User: The target is a Roadblock/LC7 domain-containing protein from Myxococcia: MQIADVSASDRRNRRSDDLATALRFLLAAQRDRAGLTHLILADSEGMLIAWDGDAAECEELAAYAPFIARGEGYVLDSRRLAGVSVHTFKVRNDEELLLLLRGPGEADSLASTLLSSIEGVARILAR
The starting antibody Fv, numbered sequentially along each chain, is: VH: QVQLLESGAELARPGASVKLSCKASGYTSTSKTMQWVRQRPGQGLEWIGAIYLFINITRYSQKFKGKATLTADTSSSTASMQLSSLASEDSAVYYCARFRPGRDYWGQGTSVTVSS VL: DIQMTQSPSSLSASLGGKVTITCKANQDISILLAWYQHKPGKGPRLLIYYAFNLGSGISSRFSGSGSGRDYSFSISNLEPEDAATYYCLQHSRSPRTFGGGTKLEIK

This is the structural model for those sequences.
Amino acid sequence: MQIADVSASDRRNRRSDDLATALRFLLAAQRDRAGLTHLILADSEGMLIAWDGDAAECEELAAYAPFIARGEGYVLDSRRLAGVSVHTFKVRNDEELLLLLRGPGEADSLASTLLSSIEGVARILAR
Amino acid sequence: QVQLLESGAELARPGASVKLSCKASGYTSTSKTMQWVRQRPGQGLEWIGAIYLFINITRYSQKFKGKATLTADTSSSTASMQLSSLASEDSAVYYCARFRPGRDYWGQGTSVTVSS
Amino acid sequence: DIQMTQSPSSLSASLGGKVTITCKANQDISILLAWYQHKPGKGPRLLIYYAFNLGSGISSRFSGSGSGRDYSFSISNLEPEDAATYYCLQHSRSPRTFGGGTKLEIK
């Protein structure tokens, strides 16, 4: 067994756990500060990466997110989309992610929280 | 054109481990999620879990926690699944997939046979 | 886990005919359901997504409908290439779960 190979694998696993924890922490703090019911990070295909809010509802919202981001959300139940906004943004190598938030609030306030959250996610994933 | 190429068939003894791989081509997949599905002989499809390839964030069906371990190597665009403590009920065809609204991509399947 | 009850488990139909397959979830899945075709030696092929929408490059002979817990999938003007096993998949909740499958034979 090569010690270097084991050490590299261990460092990658620990870094990934640290990043996942940082994402959860960021989303929880932003959801709390803004009074949101849901704050969700998903891949461009609607798979959950990290979230804060009711787990079942977060999975469902993430599954809808690609449609919402493309402006196709009109085919979905409008009650399930009340208070929802979705943003696409790019991270390393121009890969796209989706940030979805839901909650009561003015559009300007939600936009500020969304932009702050996107910045935080991008910073965490750049590490 | 995205393609998923899975590793070759595996024959194993009970109690052993195997590692299956799935290599994506056609463009980078570092921000994408790879999913794994199996089909036991004479049975339907079962979802095993998913991995966000960028930083190895994983999700598992409860049934497969402890059985399957998903990892990814972003530099080679390769996802891997290790199946541990193999038993006869683990004999199946294993697929990797990218689930997308409107268009999925699937590997050709890897046959795993566990002979007692 | 969300249980998907798919029926029938098998069926046989004539060229040019029409078949309908159903899936019932044990809880509301809110159109987060897909239909797949699976032939031996190949990976599954997406036919219908979000219960109603044709997948990319999929013939309009395939259609889907339903809401809540109850979903249907139909193939019209059956062709020999339609002989396959068909599955529904819910993606409302982890784990994603498939129906038990329907083997379609063309006689």

Reply: All structures and binding outcomes here are computational estimates, and none has been measured.

User: Will the target be bound less tightly after light L32R and light S94I?

Reply: Yes, far less tightly, the prediction says. Originally, light L32 rests against target A63 and Y64, and the light S94 backbone hydrogen-bonds to target E59. The variant has no reliable pose. Arginine may suit that uncharged patch poorly, but either swap could be responsible.

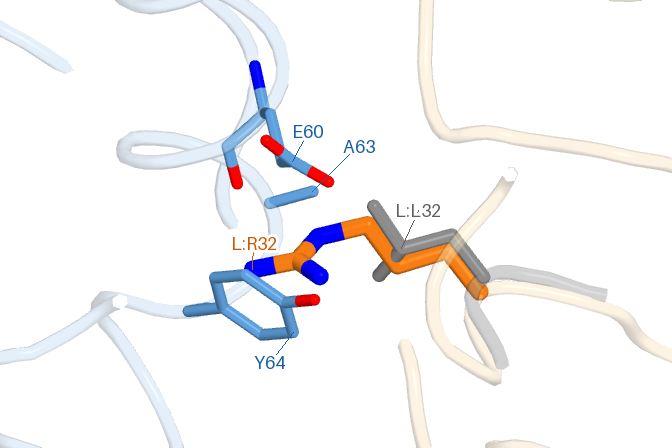
Light L32R, overlaid on the earlier pose near target E60, A63 and Y64, with the old side chain gray, the new orange and target residues blue. Throughout, dashed lines are the polar contacts of just the one model drawn; only those that persist from model to model count as bonds in the text.

User: Does the variant with heavy F54W and light Y50V hold on more tightly?

Reply: Seemingly not; its predicted grip stays similar. The larger heavy W54 keeps target L125 and reaches V91 and R92. Light V50 still touches target F67 but loses tyrosine's hydrogen bond to the A63 backbone. Gain and loss may cancel, and the starting design remains the current lead.

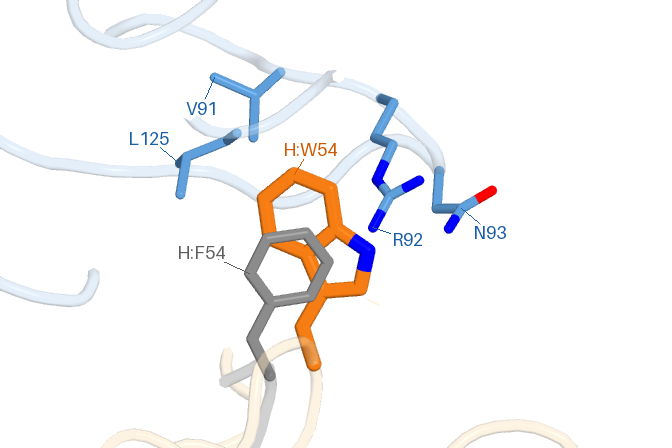
Heavy F54W beside target V91, R92, N93 and L125.

User: Do light L32A and light S94D strengthen binding?

Reply: No, computed binding stays about the same, so neither is kept. Light A32 retains target Y64 but loses A63. Light D94 preserves the backbone bond to target E59 while putting like charges close together. A new salt bridge from light R93 to that glutamate may compensate.

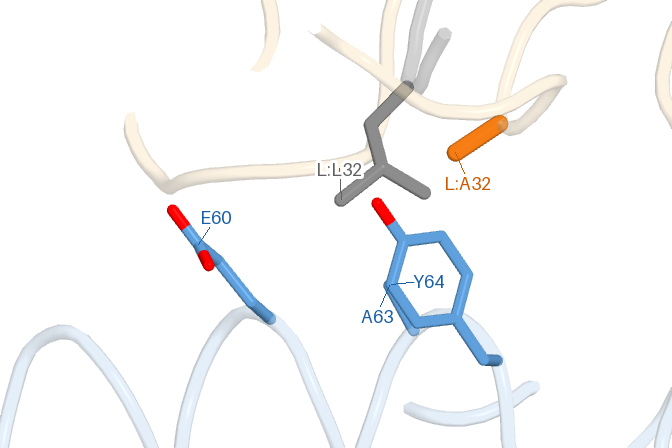
Light L32A beside target E60, A63 and Y64.

User: Will binding be less tight after heavy I55L and heavy R100P?

Reply: No, it is predicted to be tighter, and this becomes the current lead. Heavy L55 keeps target L19 but leaves L125, while heavy P100 lies against target E45 as arginine did. Nearby, heavy T30 gains a backbone hydrogen bond with target E96 and heavy S31 bonds to E45, although heavy R59 loses its salt bridge to target E59. Proline's rigidity may help seat the neighboring loops, but neither swap is isolated.

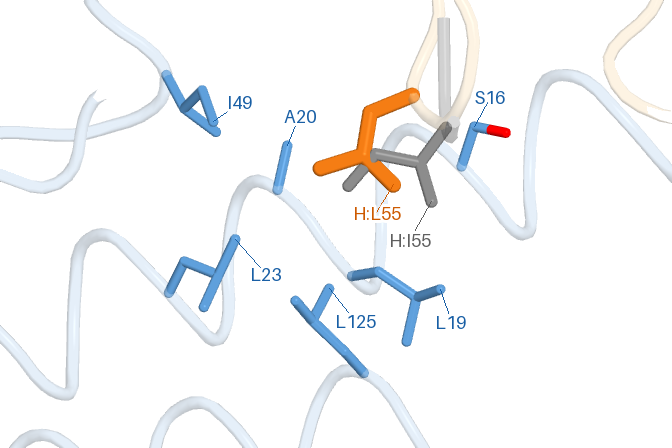
Heavy I55L among target S16, L19, A20, L23, I49 and L125.

User: Does the variant with heavy K32N and heavy P100Q grip more tightly?

Reply: Seemingly not; its predicted grip loosens sharply, leaving no dependable pose. In the current lead, heavy K32 lies against target E95 and heavy P100 against target E45. Removing a positive charge beside glutamate, or freeing the loop from proline, could each be costly.

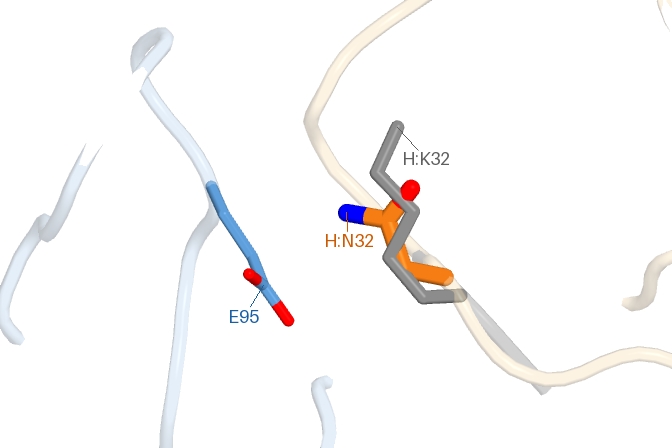
Heavy K32N near target E95.

User: Do heavy S29G and heavy S31L strengthen binding?

Reply: No, modelled binding gets weaker. Heavy S29 has no lasting contact, and glycine only grazes target N93. Heavy L31 cannot make serine's hydrogen bond to target E45 and loses steady contact, while heavy T30 lets go of target E96. Those losses probably outweigh a salt bridge gained between heavy R98 and target E45.

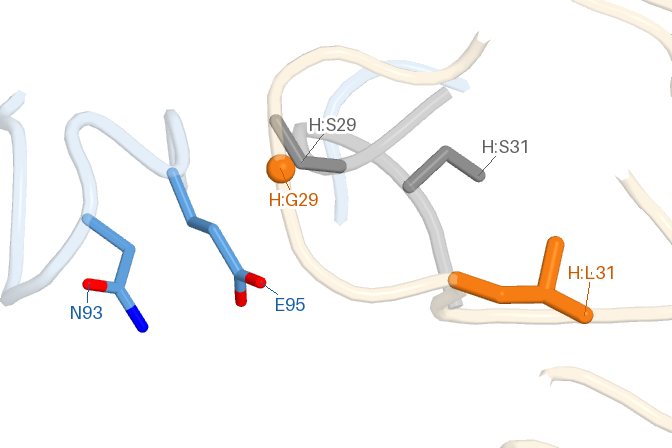
Heavy S31L and S29G near target N93 and E95, with the old binder overlaid on the new pose.

User: Will the target be held less tightly after heavy G102D and light S94F?

Reply: No, more tightly by prediction, making this the current lead. Heavy G102 only brushes target R70, whereas aspartate forms a salt bridge with it. Light F94 trades the backbone bond to target E59 for hydrophobic contact with M47, and light R96 gains a hydrogen bond to the target E45 backbone. Both swaps suit their partners chemically, so either may contribute.

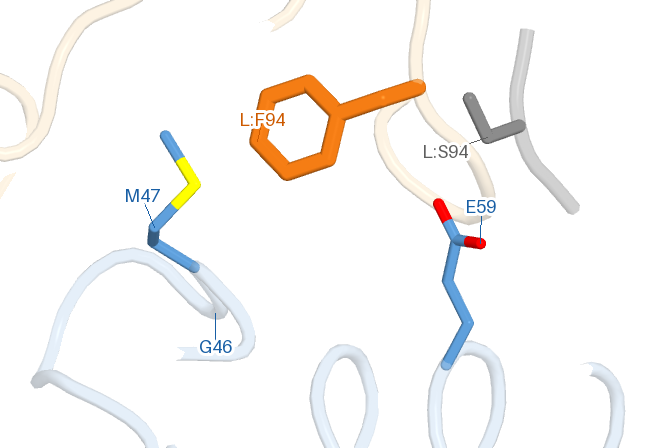
Light S94F beside target G46, M47 and E59.

User: Does the variant with heavy Y52N and light R93K hold on more tightly?

Reply: Seemingly not; its computed grip is far looser. Heavy Y52 sits against target I49 and E95 and hydrogen-bonds to the latter; the shorter asparagine merely skims target D43 and M47. Light 93 moves from grazing target E60 to resting on E59. Losing tyrosine's reach and ring is the likelier cause.

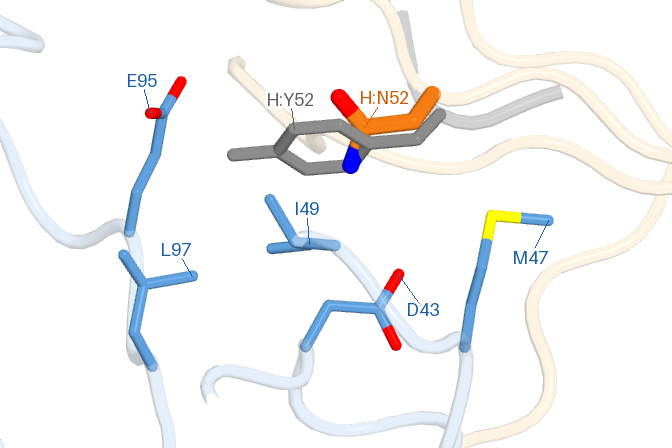
Heavy Y52N among target D43, M47, I49, E95 and L97.

User: Do heavy M34R and light S30D strengthen binding?

Reply: No, predicted binding is about level, and the current lead stands. Heavy 34 makes no steady contact either way. Light D30 keeps serine's hydrogen bond to target Y64, touches L76 and turns the bond with R80 into a salt bridge. However, light D28 loses its own bridge to that arginine, so one acid may simply replace another.

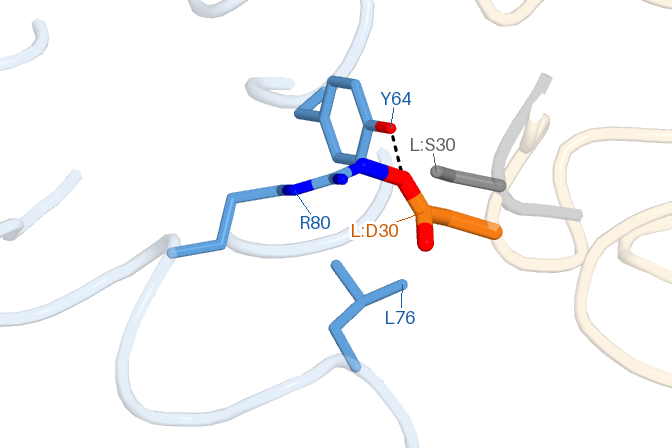
Light S30D beside target Y64, L76 and R80.

User: Will binding be less tight after heavy F54I and light N53K?

Reply: No, it is expected to be tighter, and the variant becomes the current lead. Heavy I54 gives up phenylalanine's packing against target L19, R92 and L125 for glancing contacts. Light N53 only grazes target F67 and E72, but lysine forms a salt bridge with E72 and a hydrogen bond to Y74. The lysine's length and charge look like the better explanation, though it is not tested alone.

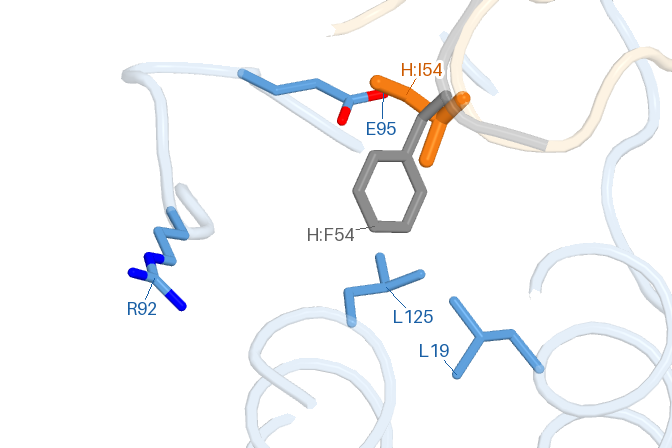
Heavy F54I near target L19, R92, E95 and L125.

User: Does the variant with light L32Y and light Y49L grip more tightly?

Reply: Seemingly not; its modelled grip loosens. Light Y32 keeps target Y64 and F67 and exchanges A63 for L76. Light Y49, a framework residue, lies against target F67 and E72 and hydrogen-bonds to R70 and E72. Leucine, shorter and without a hydroxyl, loses all of this, which probably explains the drop.

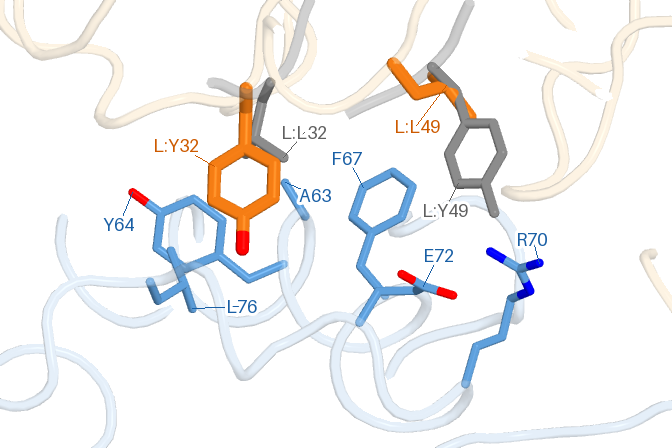
Light L32Y and Y49L with target A63, Y64, F67, R70, E72 and L76.

User: Do heavy T33A and heavy P100L strengthen binding?

Reply: No, predicted binding gets much weaker. Alanine lacks the hydroxyl that heavy T33 offers target D43. Heavy L100 meets target E45 more fully than proline, yet heavy T30 and S31 lose their hydrogen bonds to target E96 and E45. Those bonds first appear in the variant introducing proline, which hints at a role in loop shape.

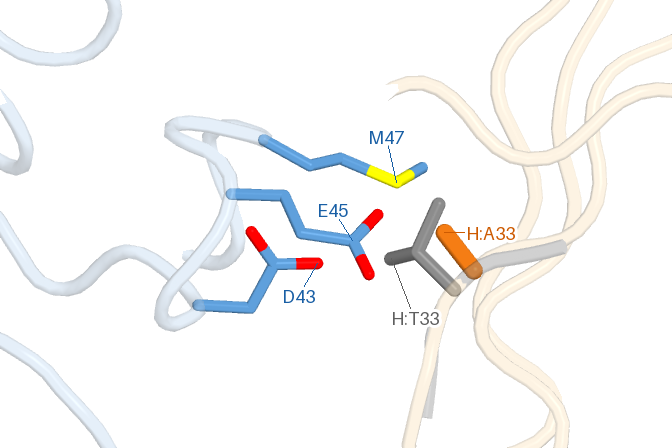
Heavy T33A beside target D43, E45 and M47.

User: Will the target be bound less tightly after light Y50H and light F94I?

Reply: Yes, much less tightly in the model. Light H50 retains target F67 and E72 but loses tyrosine's contact with V75 and L76 and its bond to the E72 backbone. Light I94 keeps target M47 and adds E59. The missing tyrosine may matter, but valine is tolerated there in an earlier pairing, and both variants containing light I94 fare much worse, so blame is uncertain.

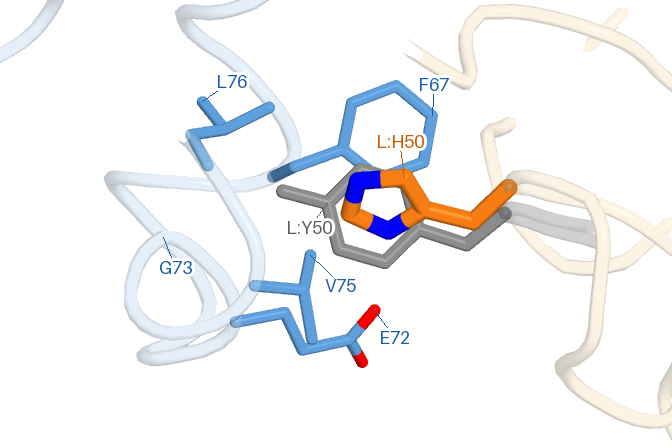
Light Y50H beside target F67, E72, G73, V75 and L76.

User: Does the variant with heavy P101H and light D28G hold on more tightly?

Reply: Seemingly not; its predicted grip weakens. Heavy H101 keeps target P66 and R70, adds hydrogen bonds to R70 and the S44 backbone, and loses F67. Meanwhile, heavy D102 loses its salt bridge to target R70, and light G28 cannot make aspartate's bridge to target R80. The lost charge pairs plausibly outweigh the new bonds.

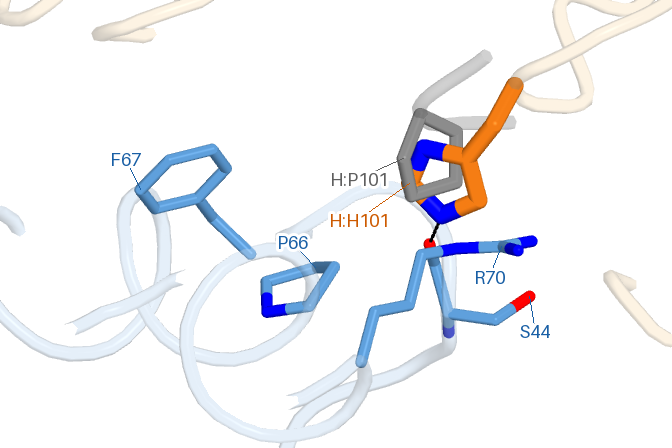
Heavy P101H among target S44, P66, F67 and R70.

User: Which design is best overall?

Reply: The one carrying heavy F54I, I55L, R100P and G102D with light N53K and S94F. It has a confidently modelled interface and is predicted to bind far better than the start: VH: QVQLLESGAELARPGASVKLSCKASGYTSTSKTMQWVRQRPGQGLEWIGAIYLILNITRYSQKFKGKATLTADTSSSTASMQLSSLASEDSAVYYCARFPPDRDYWGQGTSVTVSS VL: DIQMTQSPSSLSASLGGKVTITCKANQDISILLAWYQHKPGKGPRLLIYYAFKLGSGISSRFSGSGSGRDYSFSISNLEPEDAATYYCLQHSRFPRTFGGGTKLEIK

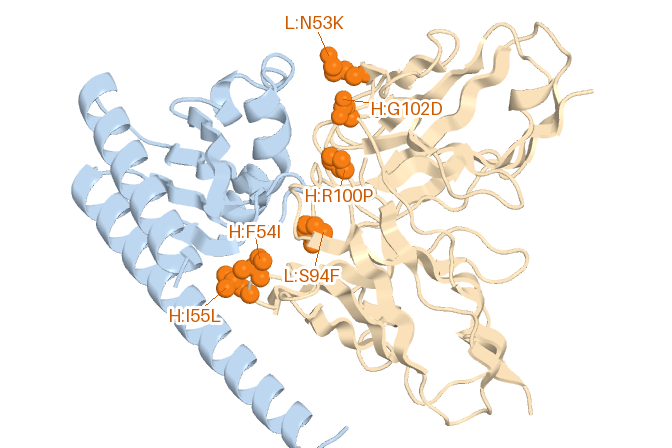
The final complex, with the target pale blue, the binder pale orange and side chains changed from the start as orange spheres.

User: What does this target want from a binder?

Reply: The predictions favor complementary charges around hydrophobic contacts, though paired swaps leave individual contributions uncertain. They favor acids at heavy 102 and light 28 for target R70 and R80, and lysine at light 53 for target E72.

Target D43, E45, E95 and E96 suit hydrogen-bonding partners: the hydroxyls of heavy S31, T33 and Y52 and the backbone of heavy T30, with heavy K32 alongside and proline at heavy 100. The target surface around Y64, F67, V75 and L76 suits light L32, tyrosines at light 49 and 50, and heavy P101. Target M47 suits an aromatic ring at light 94, and target L19 a leucine at heavy 55.

The predictions disfavor variants that strip those hydroxyls, break the salt bridges, replace the prolines, or place arginine at light 32 or isoleucine at light 94. Extra bulk at heavy 54 or a second acid beside target R80 brings no evident gain.